# Designing a minibinder for a Gemmata TubC docking domain protein

A lone phenylalanine sits among valines, alanines and charged side chains at a largely helical site on the target, a TubC N-terminal docking domain-containing protein from Gemmata. All structures and binding effects here are computed, and would take experiments to confirm.

Target sequence: MNTRDLITALRGRGFLLAVVDGKLAVRPATRLAAADREAIRRNLPELVAALANESLAPADMKSPTVSDAWDGDLAHRLMYTADTLVSELGVSGCRTTVQDAAEAVVRAHAAENMTELRRAVSVFVTVVRGLGARSSTEARAG

Starting binder: SYSPFLLLLNGRLEEGREEGISVEEVVREMMEFFRENMQKYYDRMSEEEKEEFIRRFREIVRYYQQ

Here is the predicted structure of the unmutated complex.
Amino acid sequence: MNTRDLITALRGRGFLLAVVDGKLAVRPATRLAAADREAIRRNLPELVAALANESLAPADMKSPTVSDAWDGDLAHRLMYTADTLVSELGVSGCRTTVQDAAEAVVRAHAAENMTELRRAVSVFVTVVRGLGARSSTEARAG
Amino acid sequence: SYSPFLLLLNGRLEEGREEGISVEEVVREMMEFFRENMQKYYDRMSEEEKEEFIRRFREIVRYYQQ
């Protein structure tokens, strides 16, 4: 498996790959299988070089102040990620904080604002994970 | 419980139940929100994604109609 094939395979499975300060960043790192981690380690210098060459074109992974062009395929993957997380955790929409976060995602997607969509999905994931961990064990203590 | 829109739909139906707003009225409001904010996303879905979305939508609504 060459470096390009590895990048393509990981991106096809929904991973984000970037180079930050000369180091490879893979998100979400906790979902990498042991075989993936080994393949990344074995190919690390070439992965960094290949991804750095991609970022010579203006790729906006590093800065929230740089405008993201709308990427319909990435937007679809972000929405799918949010959907998958909700399904896995079984979170309900009863909390105002969940509703606000969900509305922000929907509005950012409708506005085709890639920067805001990334932010809104990140906030949504954080909110949903927090409620999923508490709500299944808490039984509405408050 | 699935996509952000469907989670929002669930939340609005629950609030409506607590506030005495009919399921029909909440759905009408959510369909207006859908047309304004989700239509482009829905139109770009595959047929399989559309079918799953509609199935999940109906499942949520049916839960509150009981």

The binder has 66 residues, so any higher residue number belongs to the target. Each design makes one mutation in the baseline, the best design so far.

## The contact faces of binder helices 1 and 2

Is alanine in place of Asn37 a predicted upgrade or downgrade for binding? A downgrade. Asn37, in helix 2, rests against the target's Ala110. With the shorter alanine, no reliable binding pose emerges, so the cause is uncertain.

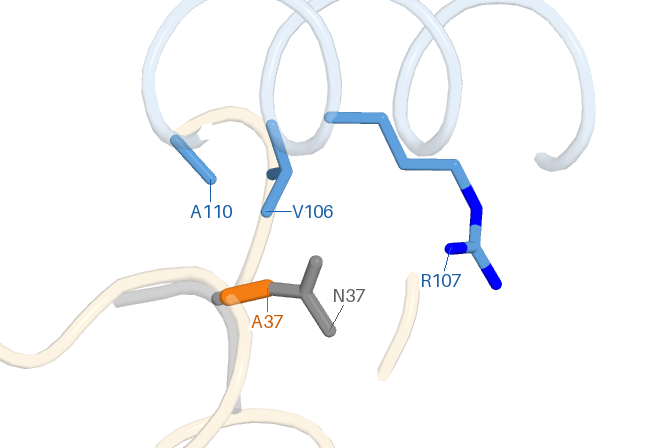
Alanine in place of Asn37, overlaid on the earlier pose near Val106, Arg107 and Ala110, with the old side chain gray, the new one orange and target residues blue. Dashes in these pictures mark polar contacts in a single prediction; some don't hold up in repeat predictions, and the text doesn't count them.

Does histidine in place of Leu8 leave modelled binding better or worse? Worse. Leu8, in helix 1, lies against the target's Gln99 and Glu103, while the mutant cannot be placed with confidence. A polar ring may fit poorly where leucine's branched hydrocarbon sits.

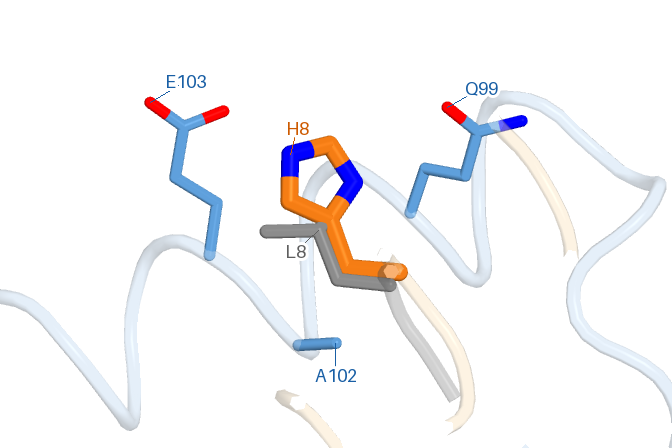
Histidine in place of Leu8, overlaid on the earlier pose near Gln99, Ala102 and Glu103.

What does methionine in place of Gly11 do to predicted affinity? It lowers it. Gly11 only grazes the target's Gly93, Cys94 and Gln99, and the mutant's pose is uncertain. Helix 1 may pass too close here to accommodate a long side chain.

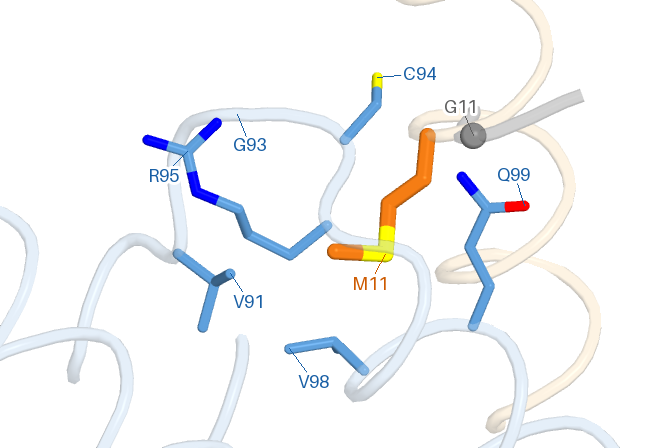
Methionine in place of Gly11, near Gly93, Cys94 and Gln99.

## The patch around the target's Phe124

Is leucine in place of Pro4 an expected upgrade or downgrade? An upgrade, and it becomes the baseline. Pro4, early in helix 1, touches Ala82, Ala102, Val105 and Phe124. Leucine keeps these and adds Met79, Val86 and Val106, probably filling this hydrophobic patch more fully. The pose also shifts, and the backbone of Leu7 gains a hydrogen bond to Gln99.

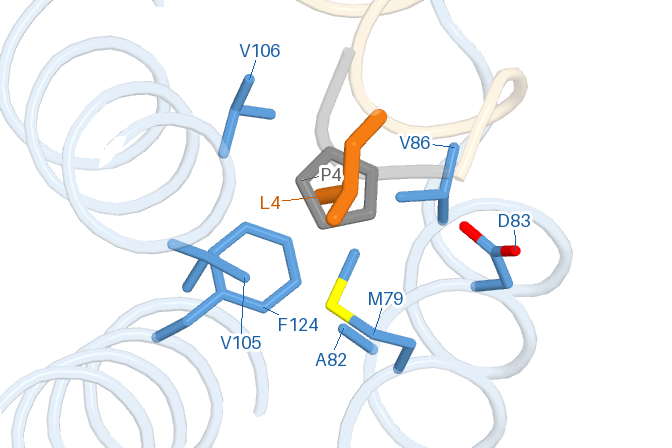
Leucine in place of Pro4, among Met79, Val86, Val106 and Phe124.

With serine in place of Leu4, is computed binding better or worse? Worse. Leucine's broad contact, including Phe124, dwindles to light touches on Ala82, Asp83, Val86 and Val106. Serine seems too small and polar to cover the patch.

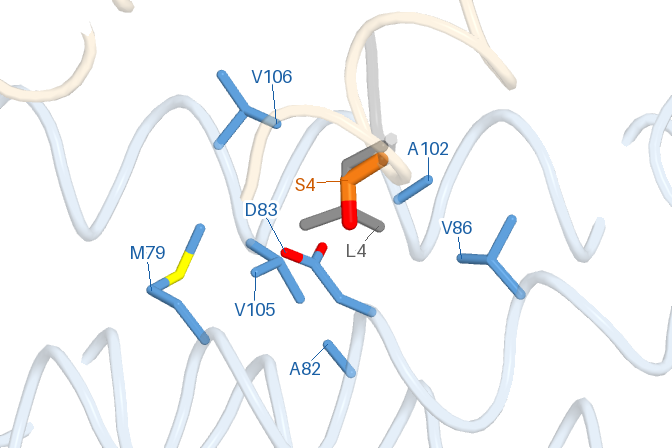
Serine in place of Leu4, near Ala82, Asp83, Val86 and Val106.

## Along binder helix 2

How does tryptophan in place of Tyr41 affect predicted affinity? It leaves it about unchanged, and the baseline stands. Tyr41 lies against the target's His109 and hydrogen-bonds to it, whereas tryptophan meets Met79 and Asp83. One set of contacts may simply offset the other.

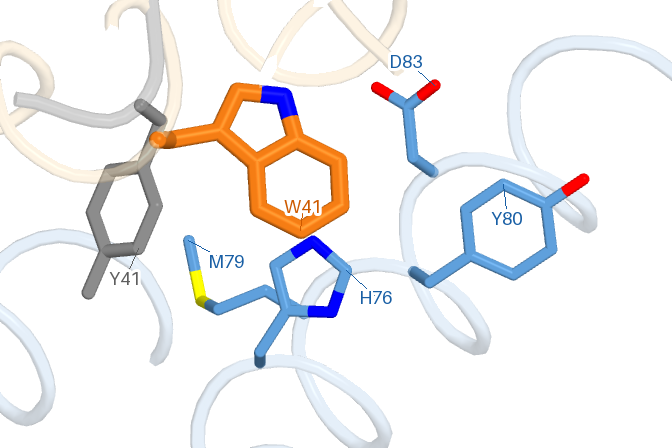
Tryptophan in place of Tyr41, near Met79 and Asp83, with the old binder overlaid on the new pose.

Is valine in place of Tyr41 a modelled upgrade or downgrade? An upgrade, and it is carried forward. Valine gives up the hydrogen bond and only brushes His109, while the binder's Arg12 gains a salt bridge with Glu103. Neither replacement suffers from losing the His109 bond, suggesting that it is dispensable.

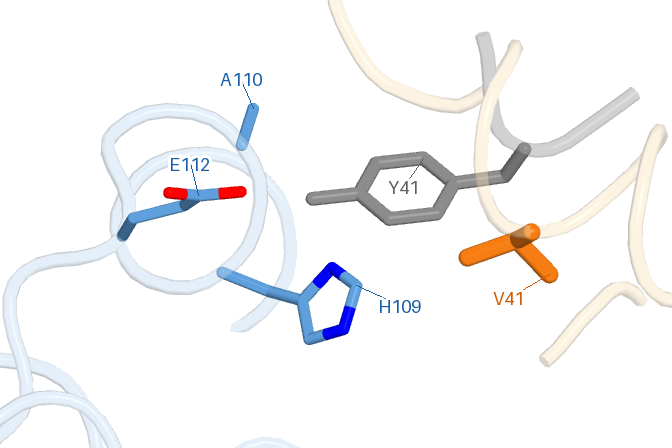
Valine in place of Tyr41, near His109, Ala110 and Glu112.

With serine in place of Met30, is the binder predicted to hold the target better or worse than the baseline does? Better, and the mutation is kept. Neither side chain has lasting contact with the target. Elsewhere, the binder's Phe5 gains Val106 and its Lys40 gains His109 and a hydrogen bond to the Ala110 backbone, while Met38 loses Val106. The benefit is presumably indirect, perhaps from a change in how the helices settle.

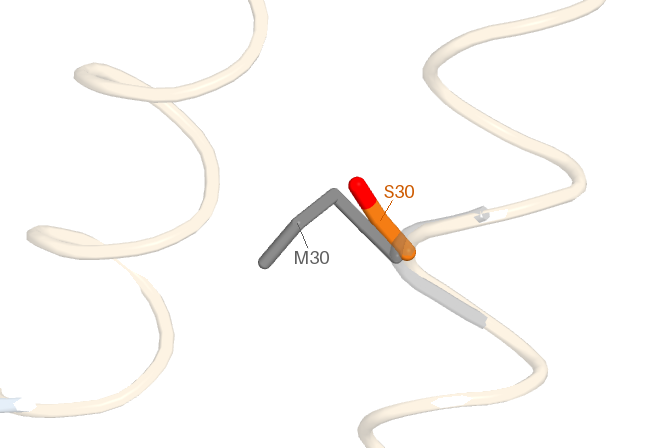
Serine in place of Met30, with no target residue close enough to show.

## Along binder helix 1

What does phenylalanine in place of Leu4 do to expected affinity? It lowers it. The ring still reaches Phe124 and adds Val105, but leucine's contact with Val86 and its backbone hydrogen bond to Asp83 disappear. Taken with proline and serine, this suggests that shape matters here along with hydrophobic bulk.

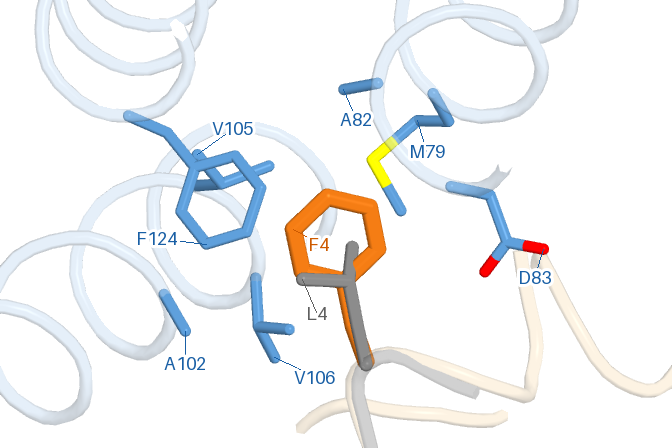
Phenylalanine in place of Leu4, among Met79, Asp83, Val105 and Phe124.

Is glutamate in place of Asn10 a predicted upgrade or downgrade? An upgrade, and the baseline takes it on. Asn10 touches Val91 and Cys94 and hydrogen-bonds to the Val91 backbone, whereas glutamate merely skims Cys94. Leu7 trades Val91 for Leu89 and Gly93, and Glu14 regains Cys94. Those same gains accompany phenylalanine at position 4, so they do not explain the result alone.

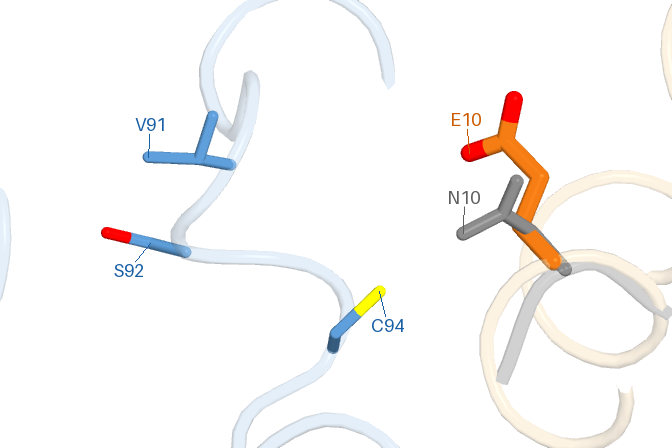
Glutamate in place of Asn10, near Val91, Ser92 and Cys94.

Does glutamine in place of Leu7 leave modelled binding better or worse? Far worse. Leu7 nestles against Val86, Leu89, Gly93 and Phe124. Glutamine keeps the first three and adds a hydrogen bond to the Gly93 backbone, but loses Phe124. That bond probably cannot repay the cost of putting a polar amide in hydrophobic surroundings.

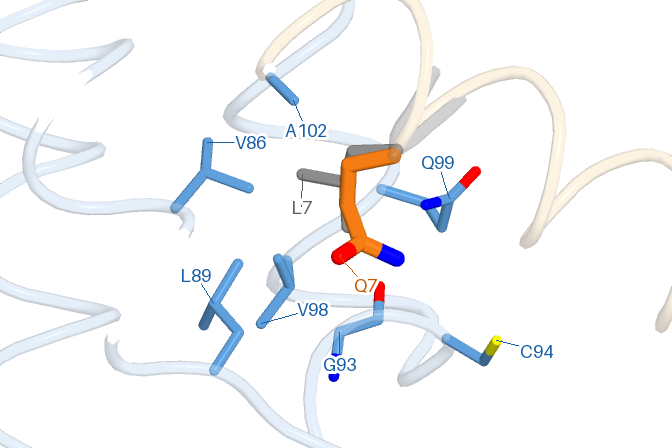
Glutamine in place of Leu7, near Val86, Leu89 and Gly93.

What does phenylalanine in place of Leu8 do to computed affinity? It lowers it sharply. Leu8 now spans Gln99, Ala102, Glu103 and Val106, and the mutant has no dependable pose. As with histidine, a rigid, flat ring may not suit this space, even when it is nonpolar.

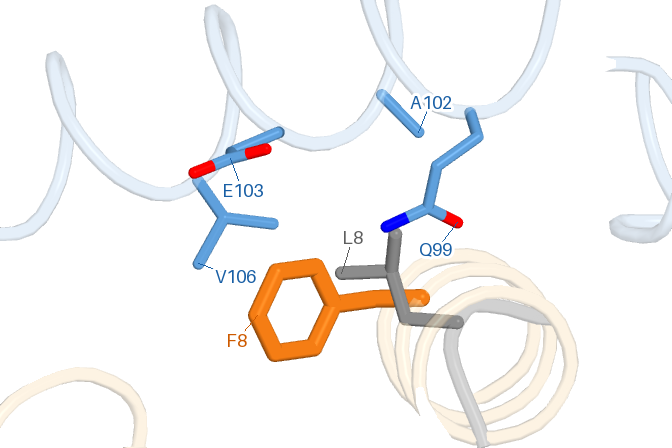
Phenylalanine in place of Leu8, near Gln99, Ala102, Glu103 and Val106.

## The edge near the target's His76

Is lysine in place of Arg44 an expected upgrade or downgrade? Neither; it is a sideways move and is not kept. Arg44, in helix 2, leans on His76, while lysine only just reaches Gly72 and His76. The charge is preserved, and the weakened contact appears to matter little.

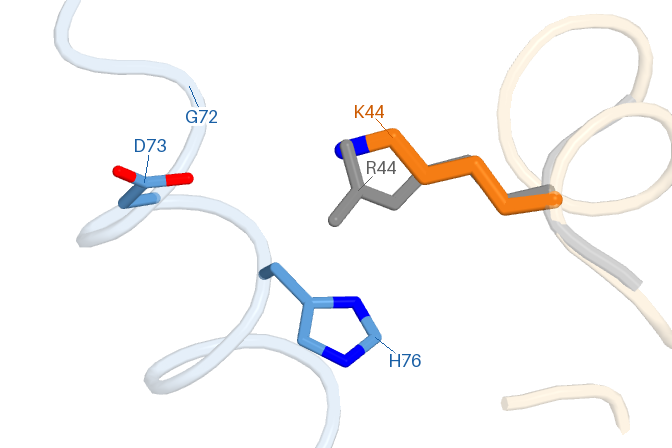
Lysine in place of Arg44, near Gly72, Asp73 and His76.

With proline in place of Ser1, is predicted binding better or worse? Worse. The backbone of Ser1, at the binder's tip, hydrogen-bonds to Asp83. Proline loses that bond and only grazes His76 and Asp83, perhaps because its ring restricts how the chain end can approach.

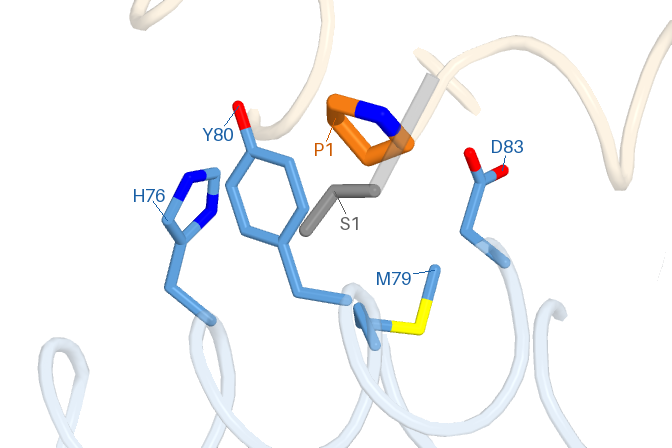
Proline in place of Ser1, near His76 and Asp83.

## The target-facing side of helix 1

How does proline in place of Leu8 affect modelled affinity? It lowers it greatly. Proline keeps Ala102 and Glu103 but loses Gln99 and Val106, and the binder's hydrogen bonds to Asp83 rearrange. Besides covering less surface, proline lacks the backbone NH that a helix needs here, so it may distort helix 1.

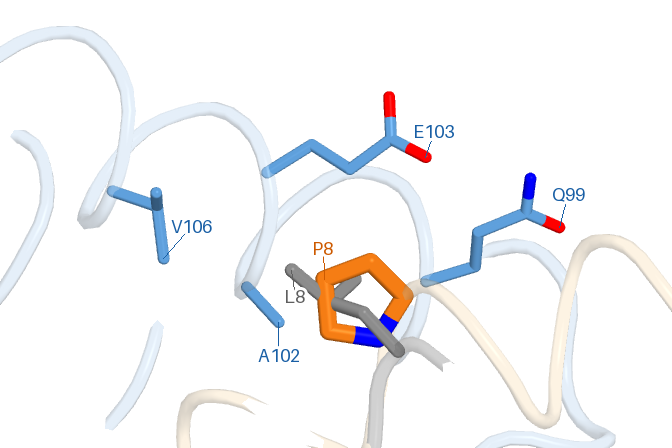
Proline in place of Leu8, near Gln99, Ala102, Glu103 and Val106.

On the current baseline, is methionine in place of Gly11 a predicted upgrade or downgrade? A large downgrade. Where glycine lightly touches Cys94 and Gln99, methionine presses on both, plus Arg95 and Val98. However, Leu7 loses Gly93 and its hydrogen bond to Gln99, and Glu14 loses Cys94. The added bulk seems to wedge the helix away, which fits the earlier result.

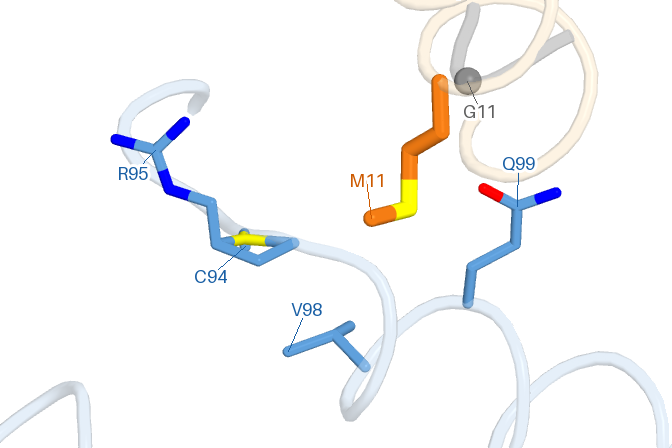
Methionine in place of Gly11, against Cys94, Arg95, Val98 and Gln99.

Does lysine in place of Leu4 leave computed binding better or worse? Far worse. Leu4 sits against Ala82, Val86, Val106 and Phe124, while the mutant finds no convincing pose. Burying a charge among these nonpolar residues is probably too costly, even with Asp83 nearby.

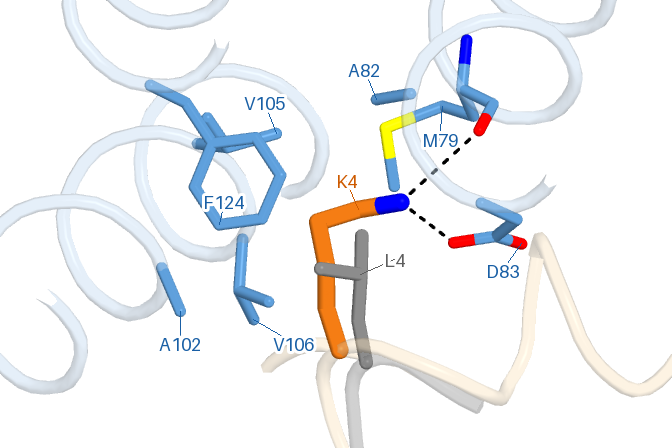
Lysine in place of Leu4, near Ala82, Asp83, Val106 and Phe124.

What does phenylalanine in place of Leu7 do to predicted affinity? It lowers it steeply. The ring keeps Val86 and Leu89 but trades Gly93 and Phe124 for Cys94, Val98, Gln99 and Ala102. The binder's Leu4 also loses Phe124. Both replacements of Leu7 break contact with Phe124, suggesting that leucine's fit there counts for more than new contacts nearby.

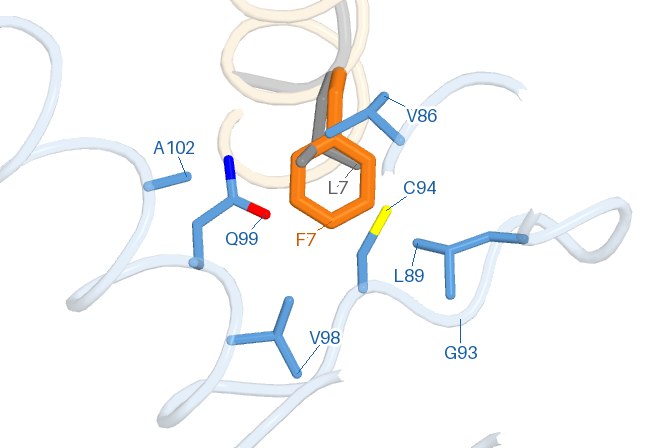
Phenylalanine in place of Leu7, among Val86, Leu89, Val98 and Ala102.

## What the target wants from a binder

The best design combines leucine in place of Pro4, glutamate in place of Asn10, serine in place of Met30 and valine in place of Tyr41. It is predicted to bind far better than the starting design, with a confidently modelled interface.

Final binder: SYSLFLLLLEGRLEEGREEGISVEEVVRESMEFFRENMQKVYDRMSEEEKEEFIRRFREIVRYYQQ

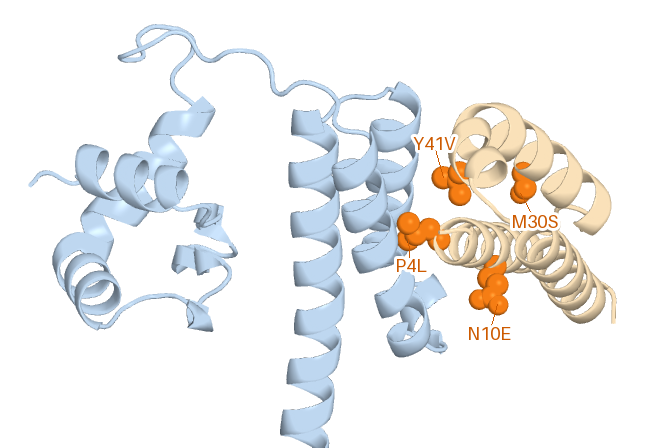
The whole final complex, with the target pale blue, the binder pale orange and side chains that differ from the start as orange spheres.

The predictions favor an interface carried by three leucines on helix 1. Leu4 and Leu7 meet the target's Val86 and Phe124, while Leu8 lies across Gln99, Ala102, Glu103 and Val106. They also favor glycine at position 11, where the helix runs close to the target, and serine at position 1, whose backbone joins those of residues 2 to 4 in bonding to Asp83.

Around this core, Asn37 is worth keeping against Ala110, and Arg12 and Lys40 form salt bridges with Glu103 and Glu112, though neither is mutated here. Glutamate at 10, serine at 30 and valine at 41 are favored despite little or no direct contact, and position 44 accepts arginine or lysine. The predictions argue against polar, charged or aromatic replacements for the three leucines, proline at positions 1, 4 or 8, and bulk at position 11.